The starting design is a 65-residue minibinder that lays two helices against a CdiI immunity protein domain-containing protein from Hyphomicrobiales. All structures and binding effects described here are computed, not measured.

Target sequence: MSEADDLFELDQLIRAYLHQDMELEAASVPEAIGRYARLNDERTKASLAAAMDLFLHRFHNDLHAEFARRYRYDFMPDELGLDVPGFFQMVRAILADPAAYRRYETGGRAAHG

Starting binder: QKTTYEDILRNIEQYFQAFLRQYNNFRKSPEKSGEGLKEFLRVFLRIFKVFLKDLRRYLEDFFSQ

Computed backbone of the complex, before any changes:
């Protein structure tokens, strides 16, 4: 599989939905993720989940640097006080229950391992 | 590996499918207010902007090799 196929939906989430210009209308990144979840079907959301898993597996040695290499001009989890795995956990939670995005707007820090 | 013709065509197809999904999801949405339309158009146009950036990058990589 080419890199573009494998990670396409993660690229779409970050670059099309979380780009700085999108925040002109969205109050928060969790709200923008909720919007993604409402606007996309289950097949697309499953592809996003698979892309997040693949990212964690393929780049496990340097998750932050690889995320920054691809997306630093768009969005970084650091803005929410999260690392990459914590951000992906938040994305999964909002995909499962989009109406609950507000839960993550004021205290989105994941529990420690 | 370097960018190939197949990589470019596959990426273009992925974007067409993404546009079709956004349009179909809007068509099926019960929310057809003017604000719903504006939100759809903003998302659609941003996906298009991302597509143009990717296409330019792929073409630059392809012709530079």
């Amino acid at each position: 599989m080419s890199e573009a196929d494998d990670l396409f939906e993660l690229d779409q989430l970050i670059r099309a939905y979380l780009h700085q210009d999108m925040e002109l209308e969205a109050a928060s990144v969790p709200e923008a993720i909720g919007r993604y979840a409402r606007l996309n079907d289950e097949r697309t959301k499953a592809s996003l989940a698979a892309a997040m898993d693949l990212f964690l597996h393929r780049f496990h040695n340097d998750l932050h640097a690889e995320f920054a290499r691809r997306y630093r001009y768009d969005f970084m989890p650091d803005e929410l006080g999260l690392d990459v795995p914590g951000f992906f956990q938040m994305v999964r939670a909002i995909l499962a229950d989009p109406a609950a995005y507000r839960r993550y707007e004021t205290g989105g820090r994941a529990a420690h391992g | 590996q370097k960018t190939t013709y197949e990589d470019i065509l596959r990426n273009i197809e992925q974007y067409f499918q993404a546009f079709l999904r956004q349009y179909n999801n809007f068509r099926k949405s019960p929310e057809k207010s003017g604000e719903g339309l504006k939100e759809f158009l903003r998302v659609f146009l941003r996906i298009f902007k991302v597509f143009l950036k990717d296409l330019r990058r792929y073409l630059e990589d392809f012709f530079s090799q």

Helix 1 runs past target Asp5 and gathers Gln14, Tyr15 and Ala18 around target Phe8, then makes hydrogen bonds near target Leu39, Asn40 and Thr44. Helix 2 sets Val43 and Val50 against the target stretch from Arg15 to Tyr17. Salt bridges flank them, including binder Glu39 to target Arg35 and binder Asp54 to target Arg15.

Each step makes substitutions in the reference, the best binder so far, and is judged against it.

## Step 1: Position 18

Ala18, which rests on target Phe8, goes to Ser. Predicted binding is essentially unchanged, and the starting design remains the reference. Serine keeps the contact with the ring, so there seems to be room for a hydroxyl but little to gain from it.

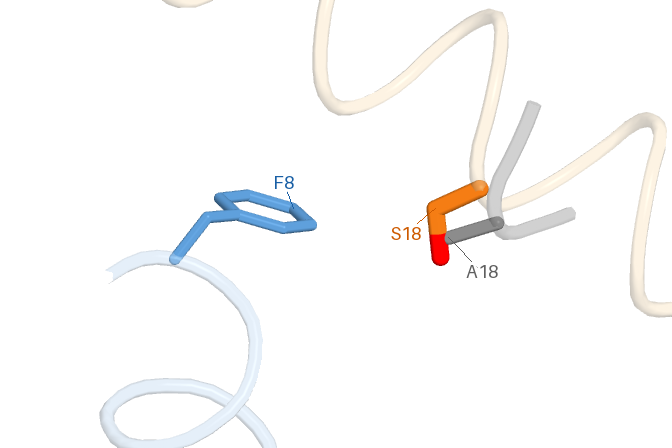
Ala18 to Ser beside target Phe8, with the old side chain gray, the new one orange and the target blue. These views use one predicted model apiece and draw its polar contacts as dashes; the discussion ignores those that don't recur across predictions.

## Step 2: Position 21

Arg21 to Tyr replaces a side chain that pairs with target Glu9 and hydrogen-bonds to target Thr44. This is predicted to weaken binding, and arginine stays. The variant cannot be placed reliably, but a stiff, neutral ring would plausibly struggle to replace those polar contacts.

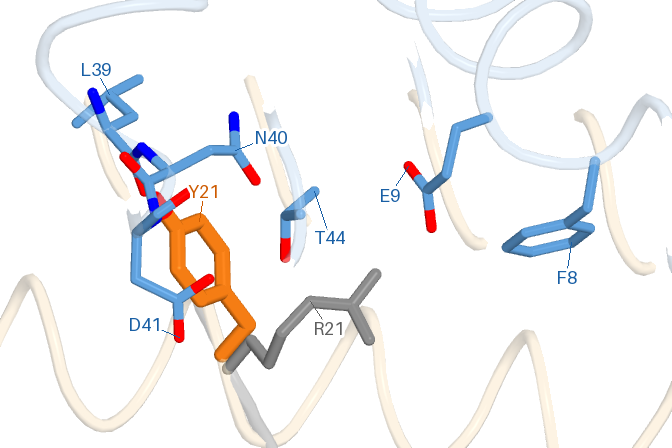
Arg21 to Tyr, overlaid on the reference pose, near target Glu9, Asp41 and Thr44.

## Step 3: Position 22

Gln22 to Leu exchanges an amide that hydrogen-bonds to target Tyr17 and Asn40 for a hydrocarbon. The substitution is predicted to strengthen binding greatly, and it enters the reference.

Leu22 lies against target Leu39. Nearby, binder Asn25 gains contact with target Asp41, and binder Val43 with target Arg35. Burying nonpolar surface here is probably worth more than the old hydrogen bonds, which had to compete with water.

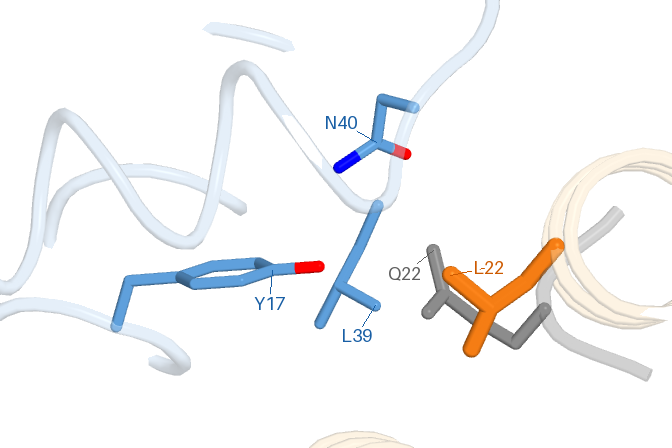
Gln22 to Leu among target Tyr17, Leu39 and Asn40.

## Step 4: Positions 39, 46, 47 and 50

This step combines Glu39 to Arg, Arg46 to Thr, Ile47 to Gln and Val50 to Trp. Glu39 bridges target Arg35 and Arg38, Arg46 and Val50 both meet target Arg15 and Ala16, and Ile47 only grazes the surface. Together they are predicted to impair binding severely and are dropped. No dependable complex emerges. Charge repulsion at 39 and crowding at 50 are both reasonable suspects.

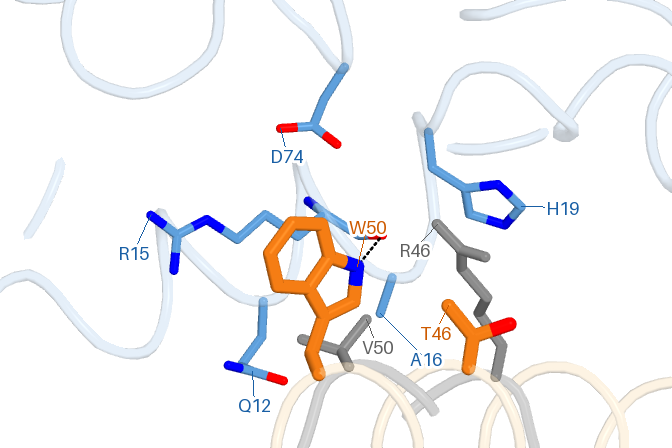
Val50 to Trp and Arg46 to Thr near target Arg15, Ala16 and His19.

## Step 5: Positions 10, 12, 43 and 46

The substitutions are Arg10 to Lys, Ile12 to Val, Val43 to Ile and Arg46 to Gln. Arg10 touches target Asp5, Ile12 has no steady partner, Val43 meets target Tyr17, Arg35 and Leu39, and Arg46 hydrogen-bonds to the backbone of target Arg15.

Predicted binding hardly moves, so the reference stands. Lys10 pairs with Asp5, Ile43 keeps the same neighbours and Gln46 retains the backbone bond, which probably explains the even result.

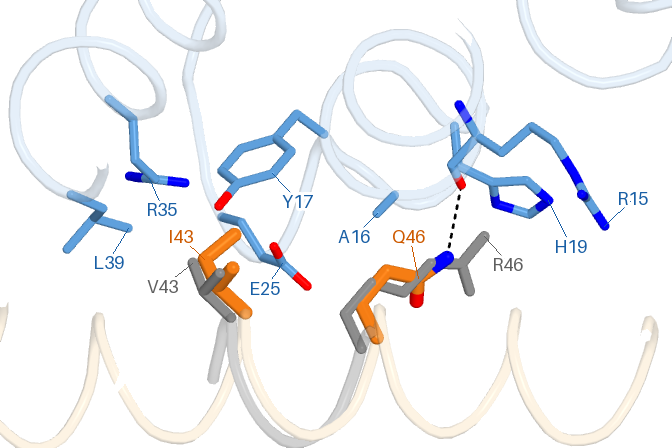
Arg46 to Gln and Val43 to Ile with target Arg15, Tyr17, Arg35 and Leu39.

## Step 6: Positions 42, 47 and 50

Arg42 to Ile, Ile47 to Lys and Val50 to Ile all fall on helix 2. In the reference, Arg42 has no lasting contact, Ile47 brushes target Gln12, Ala16 and Tyr17, and Val50 sits on target Arg15 and Ala16. The set is predicted to improve binding and is carried forward.

Ile42 reaches target Glu25, Lys47 hydrogen-bonds to target Gln12, and Ile50 covers the old site with one more carbon. Engaging two underused positions may account for the gain, though the contributions cannot be separated.

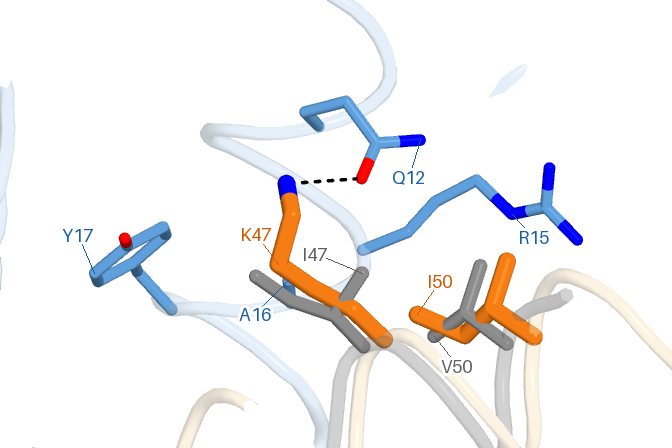
Val50 to Ile and Ile47 to Lys facing target Gln12, Arg15, Ala16 and Tyr17.

## Step 7: Positions 10, 15, 18 and 53

Here Arg10 to Gln joins Tyr15 to Val, Ala18 to Gly and Lys53 to Leu. Arg10 pairs with target Asp5, Tyr15 and Ala18 flank target Phe8, and Lys53 skims target Arg15. The combination is predicted to weaken binding sharply and is discarded. Its placement is uncertain, but it removes a salt bridge, trims the packing around Phe8 and puts glycine in a helix, any of which could hurt.

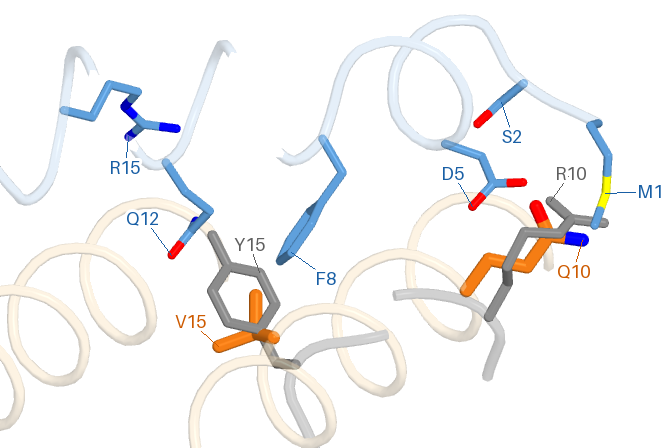
Tyr15 to Val and Arg10 to Gln near target Asp5, Phe8 and Gln12.

## Step 8: Positions 22, 39 and 54

Leu22 to Phe alters the contact with target Leu39, while Glu39 to Gln and Asp54 to Lys alter the partners of target Arg35, Arg38 and Arg15. These are predicted to impair binding greatly, and none is kept. With no trustworthy pose, I can only infer that neutralizing one acid and reversing the other suits those arginines poorly. The larger ring may add to the cost.

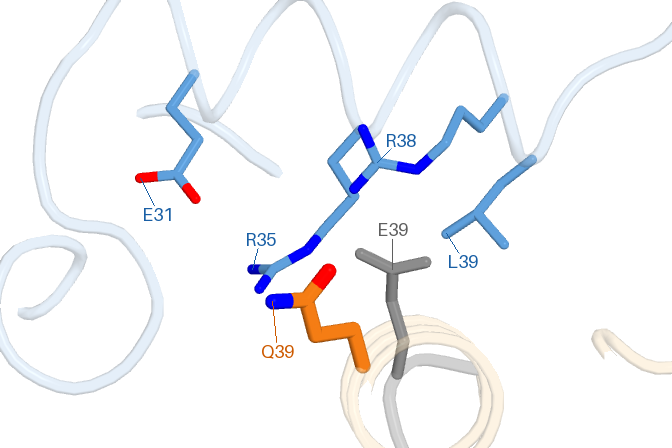
Glu39 to Gln, superimposed on the reference pose, by target Arg35, Arg38 and Leu39.

## Step 9: Positions 22, 25, 50 and 54

Next come Leu22 to Val, Asn25 to Asp, Ile50 to Phe and Asp54 to Tyr. Leu22 touches target Leu39, Asn25 hydrogen-bonds to the backbone of target Arg38 and Leu39, and the other two engage target Arg15. The set is predicted to weaken binding markedly and is rejected. The binding mode is unresolved. Possible causes are that aspartate cannot donate hydrogen bonds as asparagine does, and that tyrosine cannot form the salt bridge.

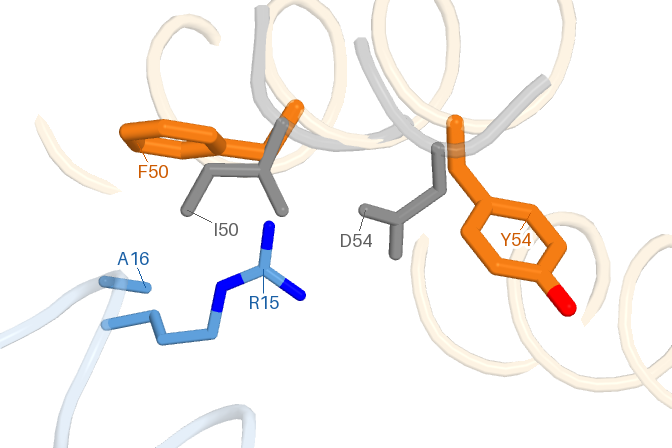
Ile50 to Phe and Asp54 to Tyr, laid onto the reference pose, at target Arg15 and Ala16.

## Step 10: Positions 39, 42, 46 and 50

Helix 2 receives Glu39 to Thr, Ile42 to Val, Arg46 to Gln and Ile50 to Glu. Glu39 holds the two target arginines, Ile42 touches target Glu25, and Arg46 and Ile50 lie over target Ala16. The reference survives, as the changes are predicted to impair binding heavily. No clear pose is found. Gln46 was tolerated in step 5, so I would look first at the lost salt bridges and the charge placed on a packing site.

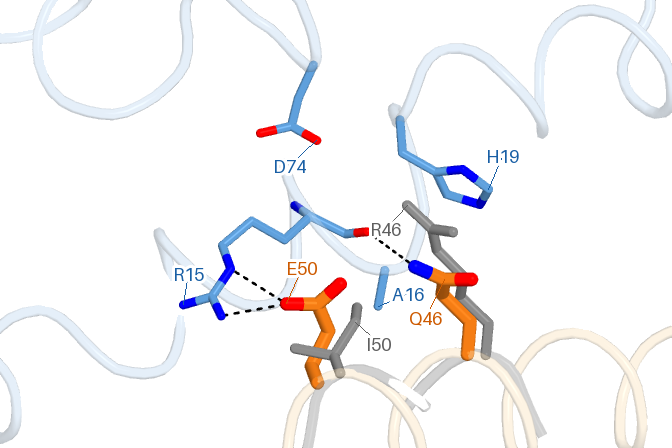
Arg46 to Gln and Ile50 to Glu beside target Arg15, Ala16 and His19.

## Step 11: Position 21

Arg21, which now lies near the like charge of target Arg43, goes to Trp. This alone is predicted to weaken binding greatly, so it is not adopted. Trp21 leans on Arg43, while binder Asn25 loses contact with target Asp41. Taken with step 2, the result suggests that this polar edge prefers a flexible, charged side chain to an aromatic one.

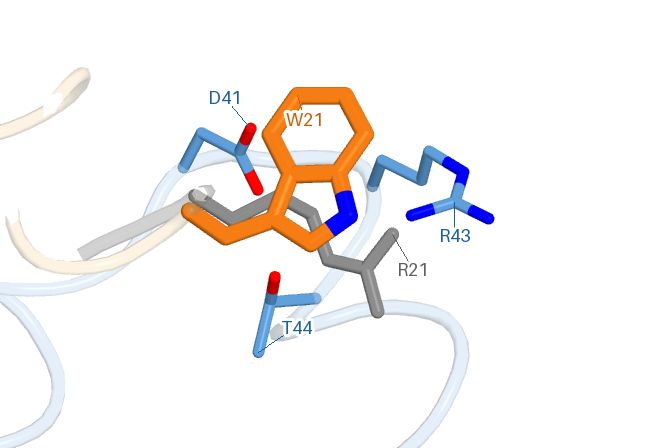
Arg21 to Trp with target Asp41, Arg43 and Thr44.

## Step 12: Position 18

Ala18 to Glu revisits the small residue against target Phe8. It is predicted to impair binding, and alanine is retained. Glu18 still touches the ring but brings its carboxylate close to target Glu9. Repulsion would explain why glutamate costs something where small, neutral serine did not.

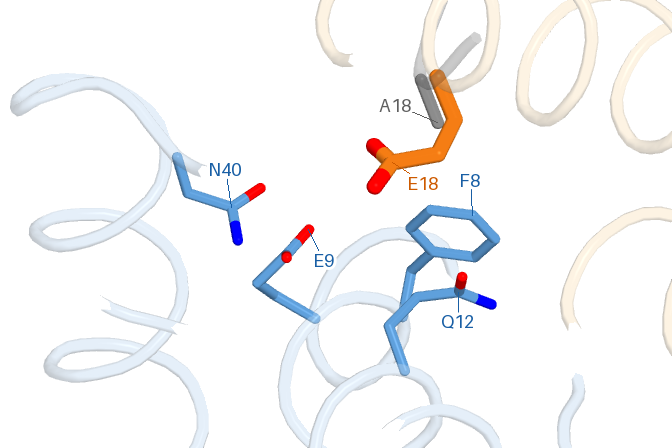
Ala18 to Glu near target Phe8, Glu9 and Gln12.

## Step 13: Positions 10, 14 and 39

Arg10 to Met, Gln14 to Met and Glu39 to Gly change the respective partners of target Asp5, Phe8 and the Arg35 and Arg38 pair. The trio is predicted to weaken binding and is set aside. Met14 contacts both Asp5 and Phe8, but Met10 finds no stable partner and Gly39 scarcely reaches target Leu39. The missing salt bridges probably outweigh any added packing.

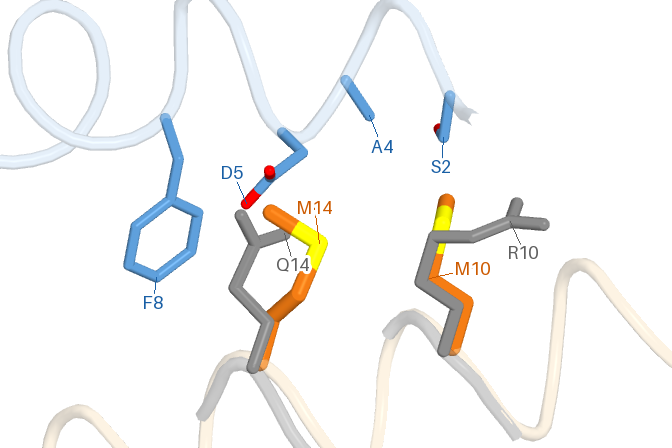
Gln14 to Met and Arg10 to Met alongside target Asp5 and Phe8.

## Step 14: Positions 11, 15, 43 and 61

This step makes Asn11 to Leu, Tyr15 to Asn, Val43 to Ile and Asp61 to Glu. Tyr15 touches target Phe8 and hydrogen-bonds to target Gln12, Val43 meets target Tyr17 and Leu39, and the others make no steady contact. Together they are predicted to strengthen binding, giving a new reference.

Asn15 keeps the Phe8 contact without the hydrogen bond, and Ile43 adds target Arg35. Binder Ile42 shifts onto target Glu23 and Leu24, and binder Arg46 bonds to the backbone of target Ala16. Helix 2 may be better seated, but Ile43 also appeared in the neutral step 5, so the contacts do not single out a cause.

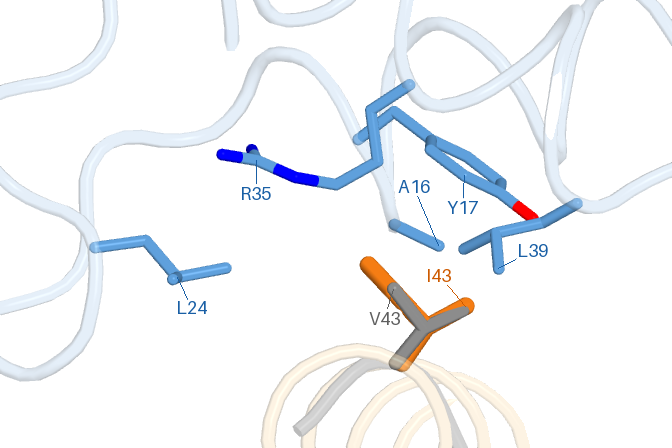
Val43 to Ile amid target Tyr17, Leu24, Arg35 and Leu39.

## Step 15: Positions 10, 39, 47 and 50

Arg10 to Glu and Glu39 to Arg come with Lys47 to Arg and Ile50 to Thr. The first two residues make salt bridges, Lys47 bonds to target Gln12, and Ile50 covers target Arg15 and Ala16. The group is predicted to impair binding drastically and goes no further. The complex is poorly defined, but both reversals would set like charges together, at target Asp5 and at target Arg35 and Arg38.

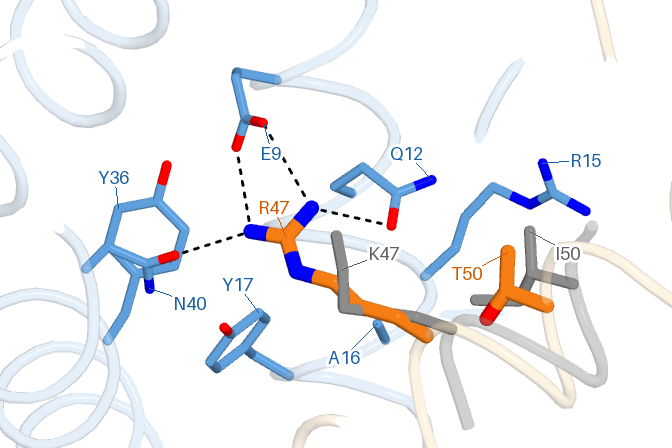
Lys47 to Arg and Ile50 to Thr near target Gln12, Arg15 and Ala16.

## Step 16: Positions 14, 43 and 50

The substitutions are Gln14 to Leu, Ile43 to Phe and Ile50 to Trp. Gln14 hydrogen-bonds to the backbone of target Asp5, Ile43 sits among target Tyr17, Arg35 and Leu39, and Ile50 rests on target Arg15 and Ala16. They are predicted to weaken binding severely, leaving the reference as it is. There is no reliable structure to inspect, though the rings may be too bulky for sites that accommodate valine and isoleucine.

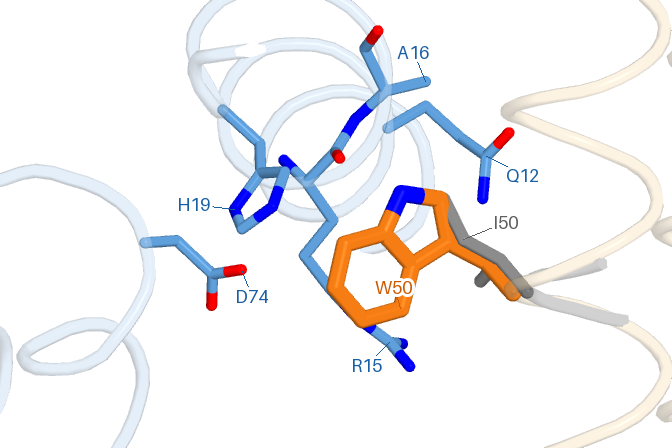
Ile50 to Trp, overlaid on the reference pose, with target Arg15, Ala16 and His19.

## Step 17: Positions 22, 47 and 50

Leu22 to Ala, Lys47 to Ser and Ile50 to Leu involve the contacts with target Leu39, Gln12, and Arg15 and Ala16, respectively. This is predicted to impair binding greatly and is not kept. Leu50 holds its site, but Ala22 and Ser47 hardly reach the target, and binder Gln14 loses its backbone hydrogen bond. The two shortened side chains are the likeliest explanation.

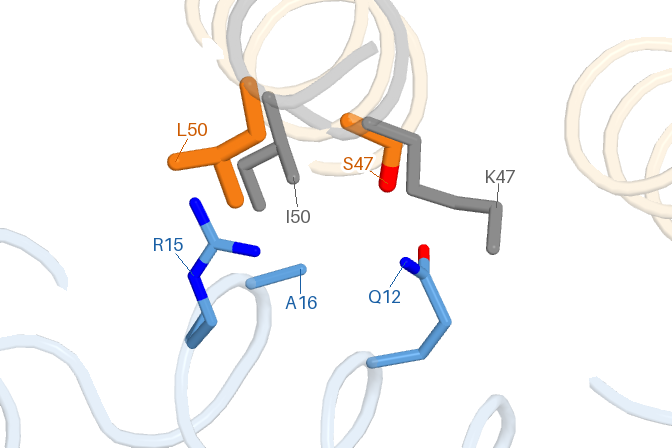
Ile50 to Leu and Lys47 to Ser opposite target Gln12, Arg15 and Ala16.

## Step 18: Positions 39, 43 and 54

Glu39 to Asp, Ile43 to Gly and Asp54 to Ala change the two acids facing target arginines and the residue on target Tyr17. The set is predicted to weaken binding sharply and is dropped. No convincing pose results. Shorter reach at 39, lost packing and helix stability at 43, and a missing salt bridge at 54 could all contribute.

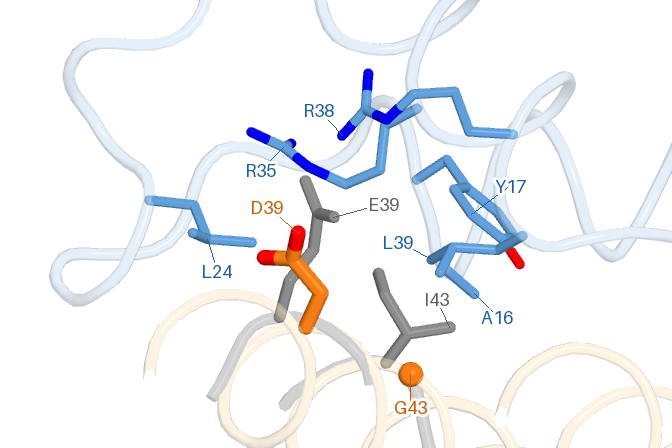
Glu39 to Asp and Ile43 to Gly, placed on the reference pose, near target Tyr17, Arg35, Arg38 and Leu39.

## The best design

The reference from step 14 is the best overall. It carries Asn11 to Leu, Tyr15 to Asn, Gln22 to Leu, Arg42 to Ile, Val43 to Ile, Ile47 to Lys, Val50 to Ile and Asp61 to Glu. Together these are predicted to improve binding greatly over the start, with a confidently modelled interface.

Final binder: QKTTYEDILRLIEQNFQAFLRLYNNFRKSPEKSGEGLKEFLIIFLRKFKIFLKDLRRYLEEFFSQ

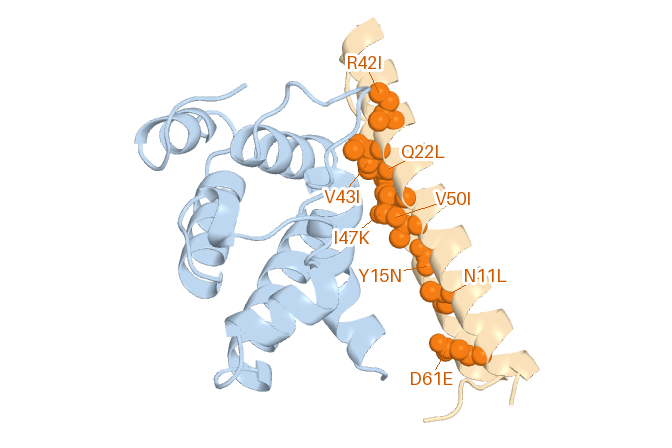
The whole final complex, with the target pale blue, the binder pale orange and side chains that differ from the start as orange spheres.

## What this target wants

The predictions favor medium-sized aliphatic side chains at the centre of the interface. The clearest case is binder Leu22 on target Leu39, the only gain traced to a single substitution. Valine or isoleucine suits binder position 43, over target Tyr17, and position 50, over target Arg15 and Ala16.

Around that centre they favor complementary charges: binder Glu39 for target Arg35 and Arg38, binder Asp54 for target Arg15, and a basic residue at 10 for target Asp5. Lys47, which reaches target Gln12, and Ile42 also belong to the favored binder. All of these rest on combined substitutions, so their individual weights are uncertain.

Single substitutions argue for keeping position 18 small and neutral against target Phe8, and for arginine over an aromatic ring at 21. More tentatively, the predictions advise against large rings at 22, 43 or 50, cutting back those packing residues, and removing or reversing the charges that form salt bridges.